# Editing a nanobody against a DUF7426 family protein

The target is a DUF7426 family protein from Corynebacterium argentoratense.

Target sequence: MAHLGELTDYLEDSDLRFSYNGTDYRINPTAQQVLQYNRWCATSLKDAPEAELFQQAAILAGGTYNPEEGTFTGGVLGDLEAAGASAAQLERVATTTALNYFFGEEAAATYYASGDLGKALGLTKKQVKEIEQAATAASETKTD

Starting nanobody, numbered sequentially along its chain: EVQLVESGGGLVQAGGSLRLSCVASGITLGDGRTAWYRQPPGNERDWVATIKRGVALYADSVKGRFTVSRDNAKNTLYLQMNSLEPEDTATYYCWDHDNDIWGQGTLVTVSS

Folding the sequences together gives this model.
């Protein structure tokens, strides 16, 4: 049997990537972490306080969240806090992370840019496809 | 024919309750992303609530007062609206993300 090629050429990775003050960050939970998060969403999110959502986002980002202090420790969110990100910036990233691993990267990207949950959840499949096609076209016009 | 049909709107006094229904035909709602939006008179359409695989999210203005649910056997999305305020006056629309289909809307008027 011939070599099938590189798997990532056919499937997108699920990581989140962003920058803060010139430093690049990558949230890259394991498949197990994503499955546990989705189970928590199905069983617990309905009645969960915001602090539990931040705890879940922290776990996805490789760290923890202390609801008594309102602080992130370890992982990407802990690193952002140590780098001086404001509470609003940390909450933006935490919510973006939670959206990415349940609703998908288009909702997450829209929320990251806008801070607007309704806009993030209101994009149609047609609108998502149009955004992806525009991004692909822009990428294809880059120099060789 | 593919359509979403809202019902259950009407006139209600502040503090009252209404339950809206959105019946889908020609498509199956399933576990997909479906939502309620509302358009207050003279204003833009605002997000109210979204449900996907039994997981619900709400706009801050309605959290704790409104509940979205879906009955897949009846192919119907519901919005239970409690503790209604005059600011909840709007035409309410259901939306199915996967098919990009909107209903025609149902008017809710909350009087003081």
């Amino acid at each position: 049997m011939a070599h099938l090629g590189e798997l990532t050429d056919y499937l997108e990775d699920s990581d989140l990537r962003f920058s803060y003050n010139g430093t690049d960050y990558r949230i890259n939970p394991t498949a197990q972490q994503v499955l546990q998060y989705n189970r928590w969403c199905a069983t617990s999110l309905k009645d969960a306080p915001e602090a539990e959502l931040f705890q879940q986002a922290a776990i996805l980002a490789g760290g923890t969240y202390n609801p008594e202090e309102g602080t992130f420790t370890g992982g990407v969110l802990g690193d952002l806090e140590a780098a001086g990100a404001s509470a609003a910036q940390l909450e933006r990233v935490a919510t973006t992370t939670a959206l990415n691993y349940f609703f998908g990267e288009e909702a997450a990207a829209t929320y990251y840019a806008s801070g607007d949950l309704g806009k993030a959840l209101g994009l149609t499949k047609k609108q998502v496809k149009e955004i992806e096609q525009a991004a692909t076209a822009a990428s294809e016009t880059k120099t060789d | 024919e593919v359509q979403l049909v809202e019902s259950g709107g009407g006139l209600v006094q502040a503090g009252g309750s209404l339950r809206l229904s959105c019946v889908a035909s020609g498509i199956t709602l399933g576990d997909g992303r479906t939502a309620w939006y509302r358009q207050p008179p003279g204003n833009e359409r605002d997000w109210v609530a979204t449900i996907k695989r039994g997981v619900a999210l709400y706009a801050d203005s309605v959290k704790g007062r409104f509940t979205v649910s879906r009955d897949n056997a009846k192919n119907t999305l519901y919005l239970q609206m409690n503790s209604l305020e005059p600011e909840d006056t709007a035409t309410y629309y259901c939306w199915d993300h996967d098919n990009d289909i909107w209903g025609q809307g149902t008017l809710v008027t909350v009087s003081s």

All structures and effects of edits described here are computed predictions, not measurements.

## Round 1: D98->Q and D100->N

Is the pair D98->Q and D100->N predicted to help or hurt binding? It hurts badly.

In the starting design, the first incumbent, these CDR3 aspartates rest against the target's K125 and T124, respectively. With both turned into neutral amides, the binder has no reliable placement. Negative charge may matter beside the positive K125, though the pair cannot show which aspartate counts more. Neither edit is kept.

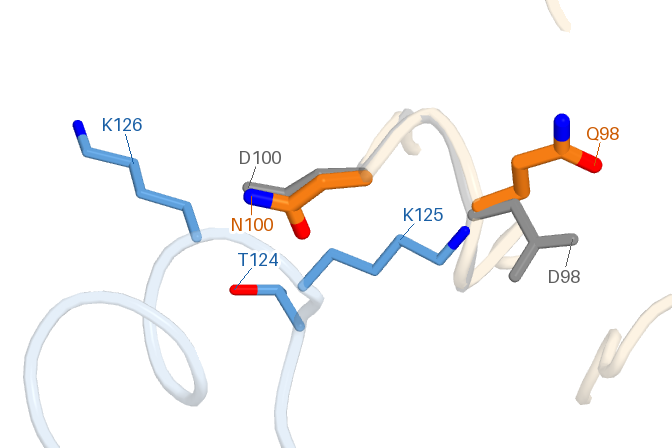
D98->Q and D100->N near target T124, K125 and K126, overlaid on the earlier pose, with old side chains gray, new ones orange and target residues blue. Only one of the repeated predictions is pictured each time, with dashes for its possible hydrogen bonds; some don't hold up in repeat predictions, and the text doesn't count them.

## Round 2: D100->N

How would D100->N alone change the interaction? It is predicted to weaken it.

N100 leaves the target's T124 and only grazes L123. The binder shifts: its Y37 gains a hydrogen bond to the target's L123 backbone, and its W102 meets L123 and I131. However, binder H97 loses its own bond to L123, R33 stops packing on target F103, and W95 leaves T124. Asparagine is about the size of aspartate, so the lost charge is a plausible cause. D100 stays.

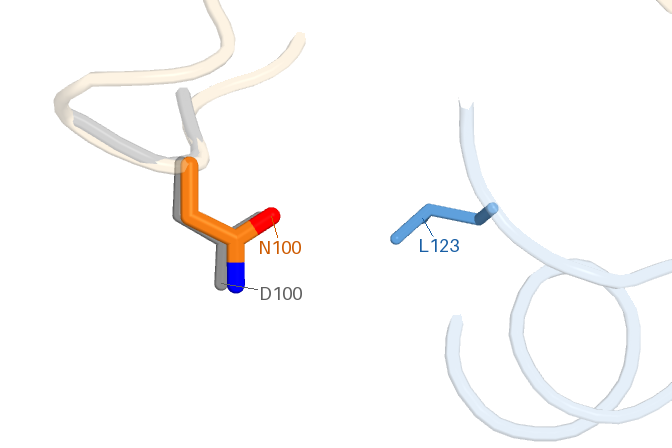
D100->N beside target L123, with the old binder overlaid on the new pose.

## Round 3: R33->F

Should R33->F give tighter, looser or the same binding? Looser, by prediction.

R33 in CDR1 packs against the target's F103 and hydrogen bonds to the backbone of F103 and L121. Phenylalanine touches both residues but can form neither bond. Binder H97 also loses its hold on target L123 and K125, and binder W47 parts from L117. Hydrophobic contact apparently cannot replace arginine's hydrogen bonds, and the incumbent stands.

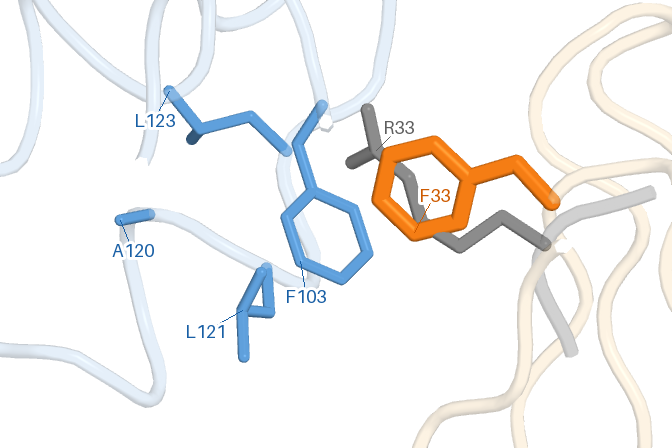
R33->F with target F103, A120, L121 and L123.

## Round 4: T50->D and K52->Y

Do T50->D and K52->Y together reduce predicted affinity? Yes, sharply.

In CDR2, T50 lies against the target's L121, while K52 lies along F102 and F103 and hydrogen bonds to the F102 backbone. The variant finds no convincing fit. A carboxylate against leucine could be costly, as could a ring in place of lysine's slender chain and amine, but the effects cannot be separated. Both edits are dropped.

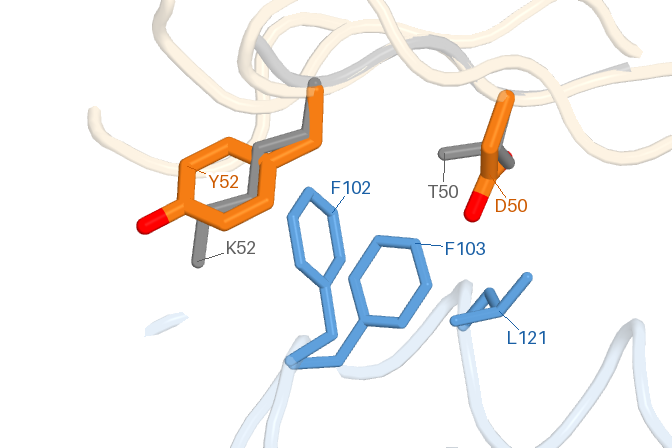
T50->D and K52->Y near target F102, F103 and L121, overlaid on the earlier pose.

## Round 5: R33->S

Would R33->S compromise the binder's hold? Yes, the modelled hold loosens.

Serine makes no lasting contact with the target, so the bonds to F103 and L121 disappear. Binder T50, W95 and H97 also lose packing against target L121, L123 and K125, respectively. Serine can donate a hydrogen bond but is probably too short to deliver it here. R33 remains.

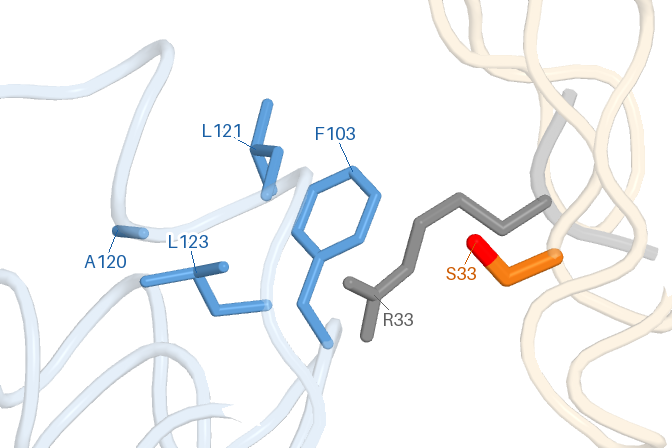
R33->S with target F103, A120, L121 and L123.

## Round 6: G54->E and V55->L

Do G54->E and V55->L leave predicted binding better or worse than the incumbent's? Better.

In CDR2, G54 has no stable contact, whereas E54 packs on the target's A42. L55 keeps valine's contacts with C41 and F102 and trades L45 for W40. Binder R53 and A56 also pick up target A42 and K46, although W95 leaves L123. The loop seems to sit more fully against the helix bearing W40 to A42. Neither edit can take sole credit, and both enter the new incumbent.

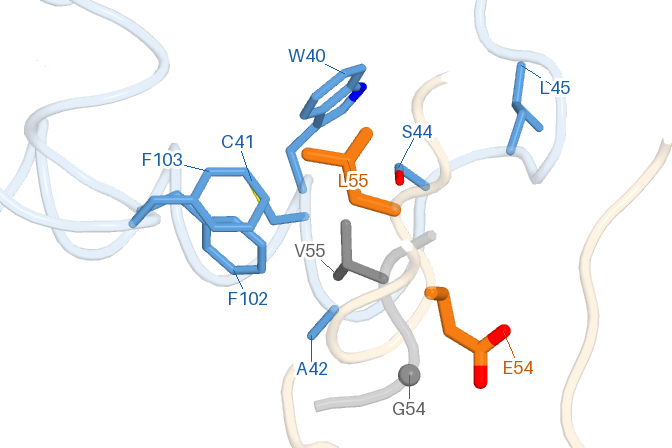
G54->E and V55->L with target W40, C41, A42, S44, L45, F102 and F103.

## Round 7: L55->M

Is L55->M expected to help or hurt binding? It hurts.

Methionine keeps contact with the target's F102 and reaches L45 and F103, but gives up W40 and C41. Both side chains are hydrophobic, so shape is the likelier explanation: branched leucine may fit against that helix better than a flexible, unbranched chain. L55 is retained.

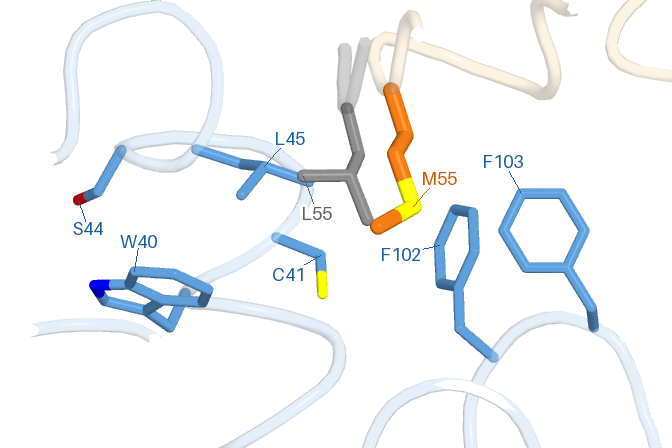
L55->M with target W40, C41, S44, L45, F102 and F103.

## Round 8: R53->K

What would R53->K do to the interaction? It is predicted to strengthen it.

This CDR2 lysine still packs on the target's A42 and F102, but lacks arginine's hydrogen bond to N38. Meanwhile, binder E54 gains contact with target T43, and framework K63 forms a salt bridge with target E50. The N38 bond is evidently dispensable, and shedding the bulky guanidinium may let the binder settle more comfortably. K53 joins the incumbent.

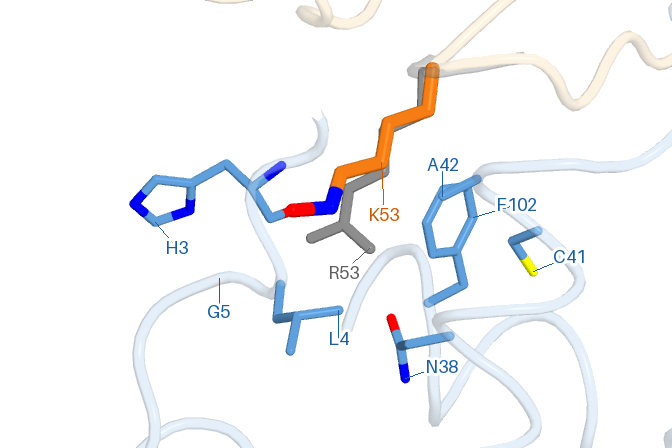
R53->K with target H3, L4, G5, N38, C41, A42 and F102.

## Round 9: K53->A

What is the verdict on K53->A: tighter, looser or the same? Predicted binding is tighter.

Alanine keeps the contact with the target's A42 and loses the one with F102, so the contacts alone do not explain the gain. The trend from arginine to lysine to alanine suggests that a long, charged side chain costs more here than it contributes. A53 is carried forward.

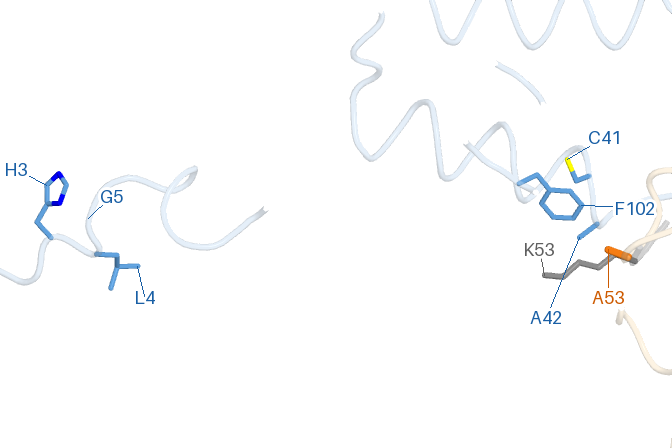
K53->A with target H3, L4, G5, C41, A42 and F102.

## Round 10: L55->Y and W95->L

Do L55->Y and W95->L lower the expected affinity? Yes, by a wide margin.

In the incumbent, L55 nestles among the target's W40, C41, F102 and F103, with a backbone hydrogen bond to C41. W95 in CDR3 covers target G122. The variant cannot be placed with confidence. Tyrosine may crowd the first site, or leucine may be too small to cover the glycine. The incumbent is unchanged.

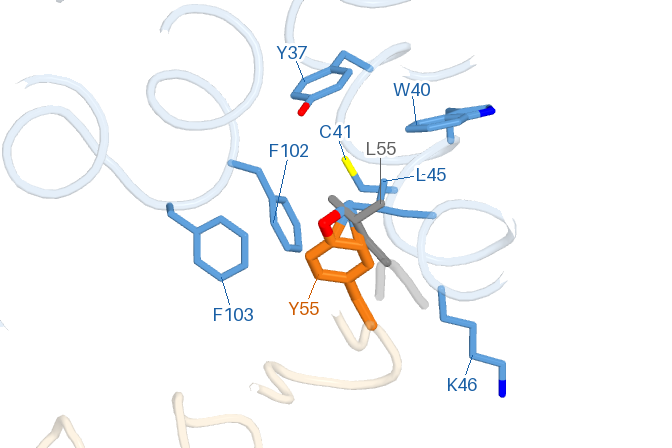
L55->Y with target Y37, W40, C41, L45, K46, F102 and F103.

## Round 11: K52->W and E54->F

Are K52->W and E54->F likely to compromise the hold on the target? Yes, severely, according to the prediction.

K52 supplies its bond to the target's F102 backbone. E54 by now forms backbone-to-backbone bonds with target C41 and K46, bonds to the L45 backbone, and packs on A42, S44 and L45. With both replaced, no dependable complex emerges. Two large rings may disrupt this closely bonded loop, though either could be responsible. Both are set aside.

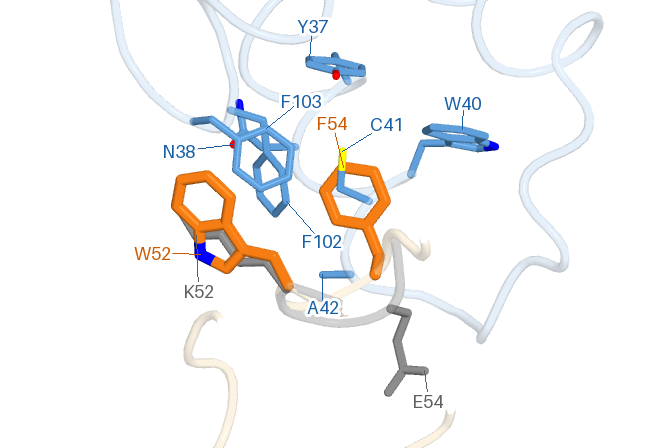
K52->W and E54->F near target Y37, N38, W40, C41, A42, F102 and F103, overlaid on the earlier pose.

## Round 12: L57->N and W95->F

With L57->N and W95->F, does the binder fare better or worse than the incumbent? Its predicted binding is far worse.

L57 in CDR2 lies against the target's F103 and L121, and W95 against G122. The variant has no well-defined binding position. A polar amide is probably a poor match for that hydrophobic surface, and phenylalanine offers less area than tryptophan. Neither change is tested alone, and neither is adopted.

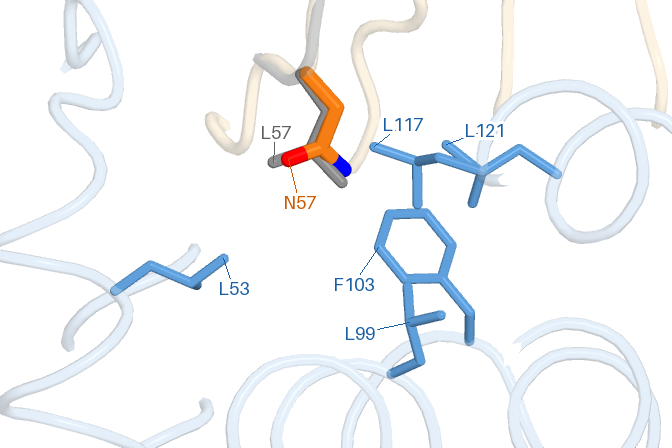
L57->N near target L53, L99, F103, L117 and L121, overlaid on the earlier pose.

## Round 13: H97->F

Does the prediction have H97->F helping or hurting? Hurting, and greatly.

H97 in CDR3 hydrogen bonds to the target's L123 backbone and packs on K125. Phenylalanine merely packs on L123. Binder W95 gains contact with L123 too, but binder D98 loses K125. Histidine's ring nitrogens probably anchor this loop in a way an all-carbon ring cannot. H97 stays.

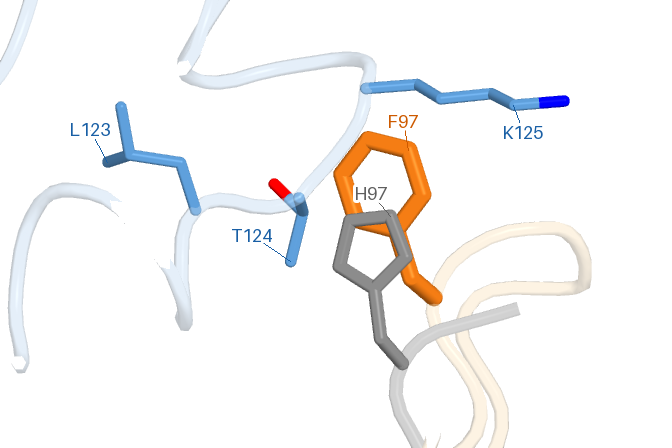
H97->F with target L123, T124 and K125.

## Round 14: R33->Q

How would R33->Q alter the interaction? The modelled interaction is much weaker.

Glutamine preserves packing on the target's F103 and the bond to the L121 backbone, but not the bond to F103. Binder K63 loses its salt bridge with target E50, and binder D98 leaves K125. All three replacements for R33 lack its charge and its paired backbone bonds, which may explain their shared direction. The contacts do not show why glutamine costs the most. The incumbent keeps R33.

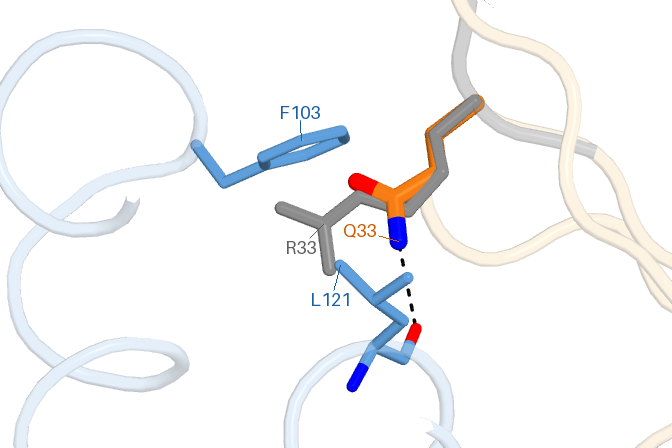
R33->Q with target F103 and L121, with the old binder overlaid on the new pose.

## Round 15: D100->A

Is binding with D100->A computed to be tighter, looser or the same? Much looser.

Alanine removes the carboxylate that sits against the target's T124, and the binder's placement becomes uncertain. Together with the asparagine result, this suggests that the charge matters more than D100's modest contact implies. The edit is discarded.

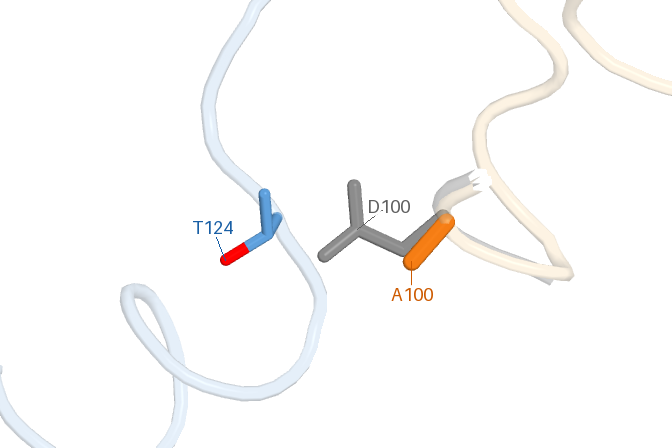
D100->A near target T124, overlaid on the earlier pose.

## Round 16: H97->Y

Does H97->Y reduce predicted affinity? Yes, steeply.

Tyrosine packs on the target's L123, T124 and K125, and binder D98 gains a salt bridge with K125, but the hydrogen bond to L123 is gone. In CDR2, E54 and L55 lose their backbone bonds to target C41, and L55 trades W40 for L45. As with phenylalanine, extra packing does not seem to make up for histidine's bond. H97 is kept.

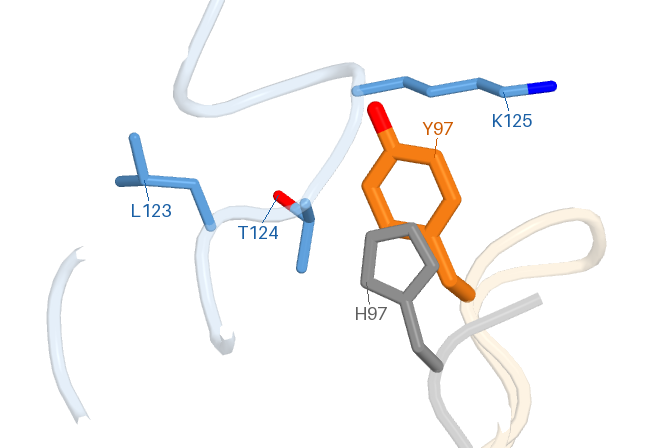
H97->Y with target L123, T124 and K125.

## The resulting design

The best design is the incumbent from round 9, carrying R53->A, G54->E and V55->L. It has a confidently modelled interface and is predicted to bind far better than the start.

Final sequence: EVQLVESGGGLVQAGGSLRLSCVASGITLGDGRTAWYRQPPGNERDWVATIKAELALYADSVKGRFTVSRDNAKNTLYLQMNSLEPEDTATYYCWDHDNDIWGQGTLVTVSS

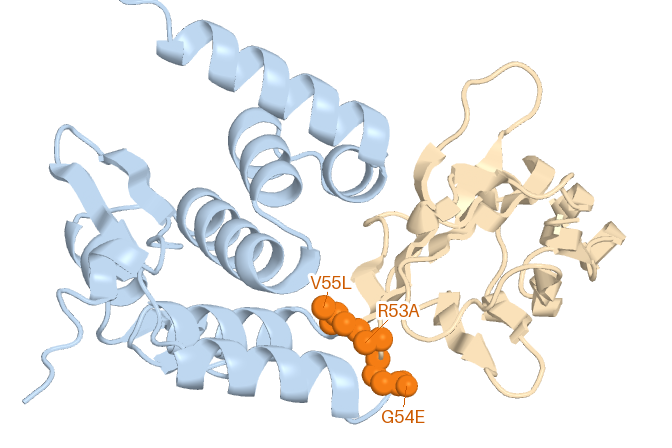
The whole final complex, with the target pale blue, the binder pale orange and side chains that differ from the start as orange spheres.

## What this target wants

The predictions favor a binder that covers the target's hydrophobic F102, F103, L117 and L121 while hydrogen bonding to nearby backbone. Binder W47, T50 and L57 provide packing, W95 covers target G122, and R33, K52 and H97 provide the bonds. Single edits support arginine at 33, histidine at 97 and aspartate at 100. The case for T50, K52, L57, W95 and D98 rests on contacts and paired edits, and W47 is untested.

Along the target's W40 to K46, the favored CDR2 has a small residue at 53, followed by glutamate at 54 and branched, hydrophobic leucine at 55, a pair introduced together. Framework K63 adds a salt bridge to target E50.

The predictions argue against long, charged side chains at binder position 53, methionine at 55, neutralizing D100, and trading the backbone-binding groups of R33 or H97 for extra packing. Every paired edit that puts an aromatic ring at 52, 54 or 55 also fares poorly.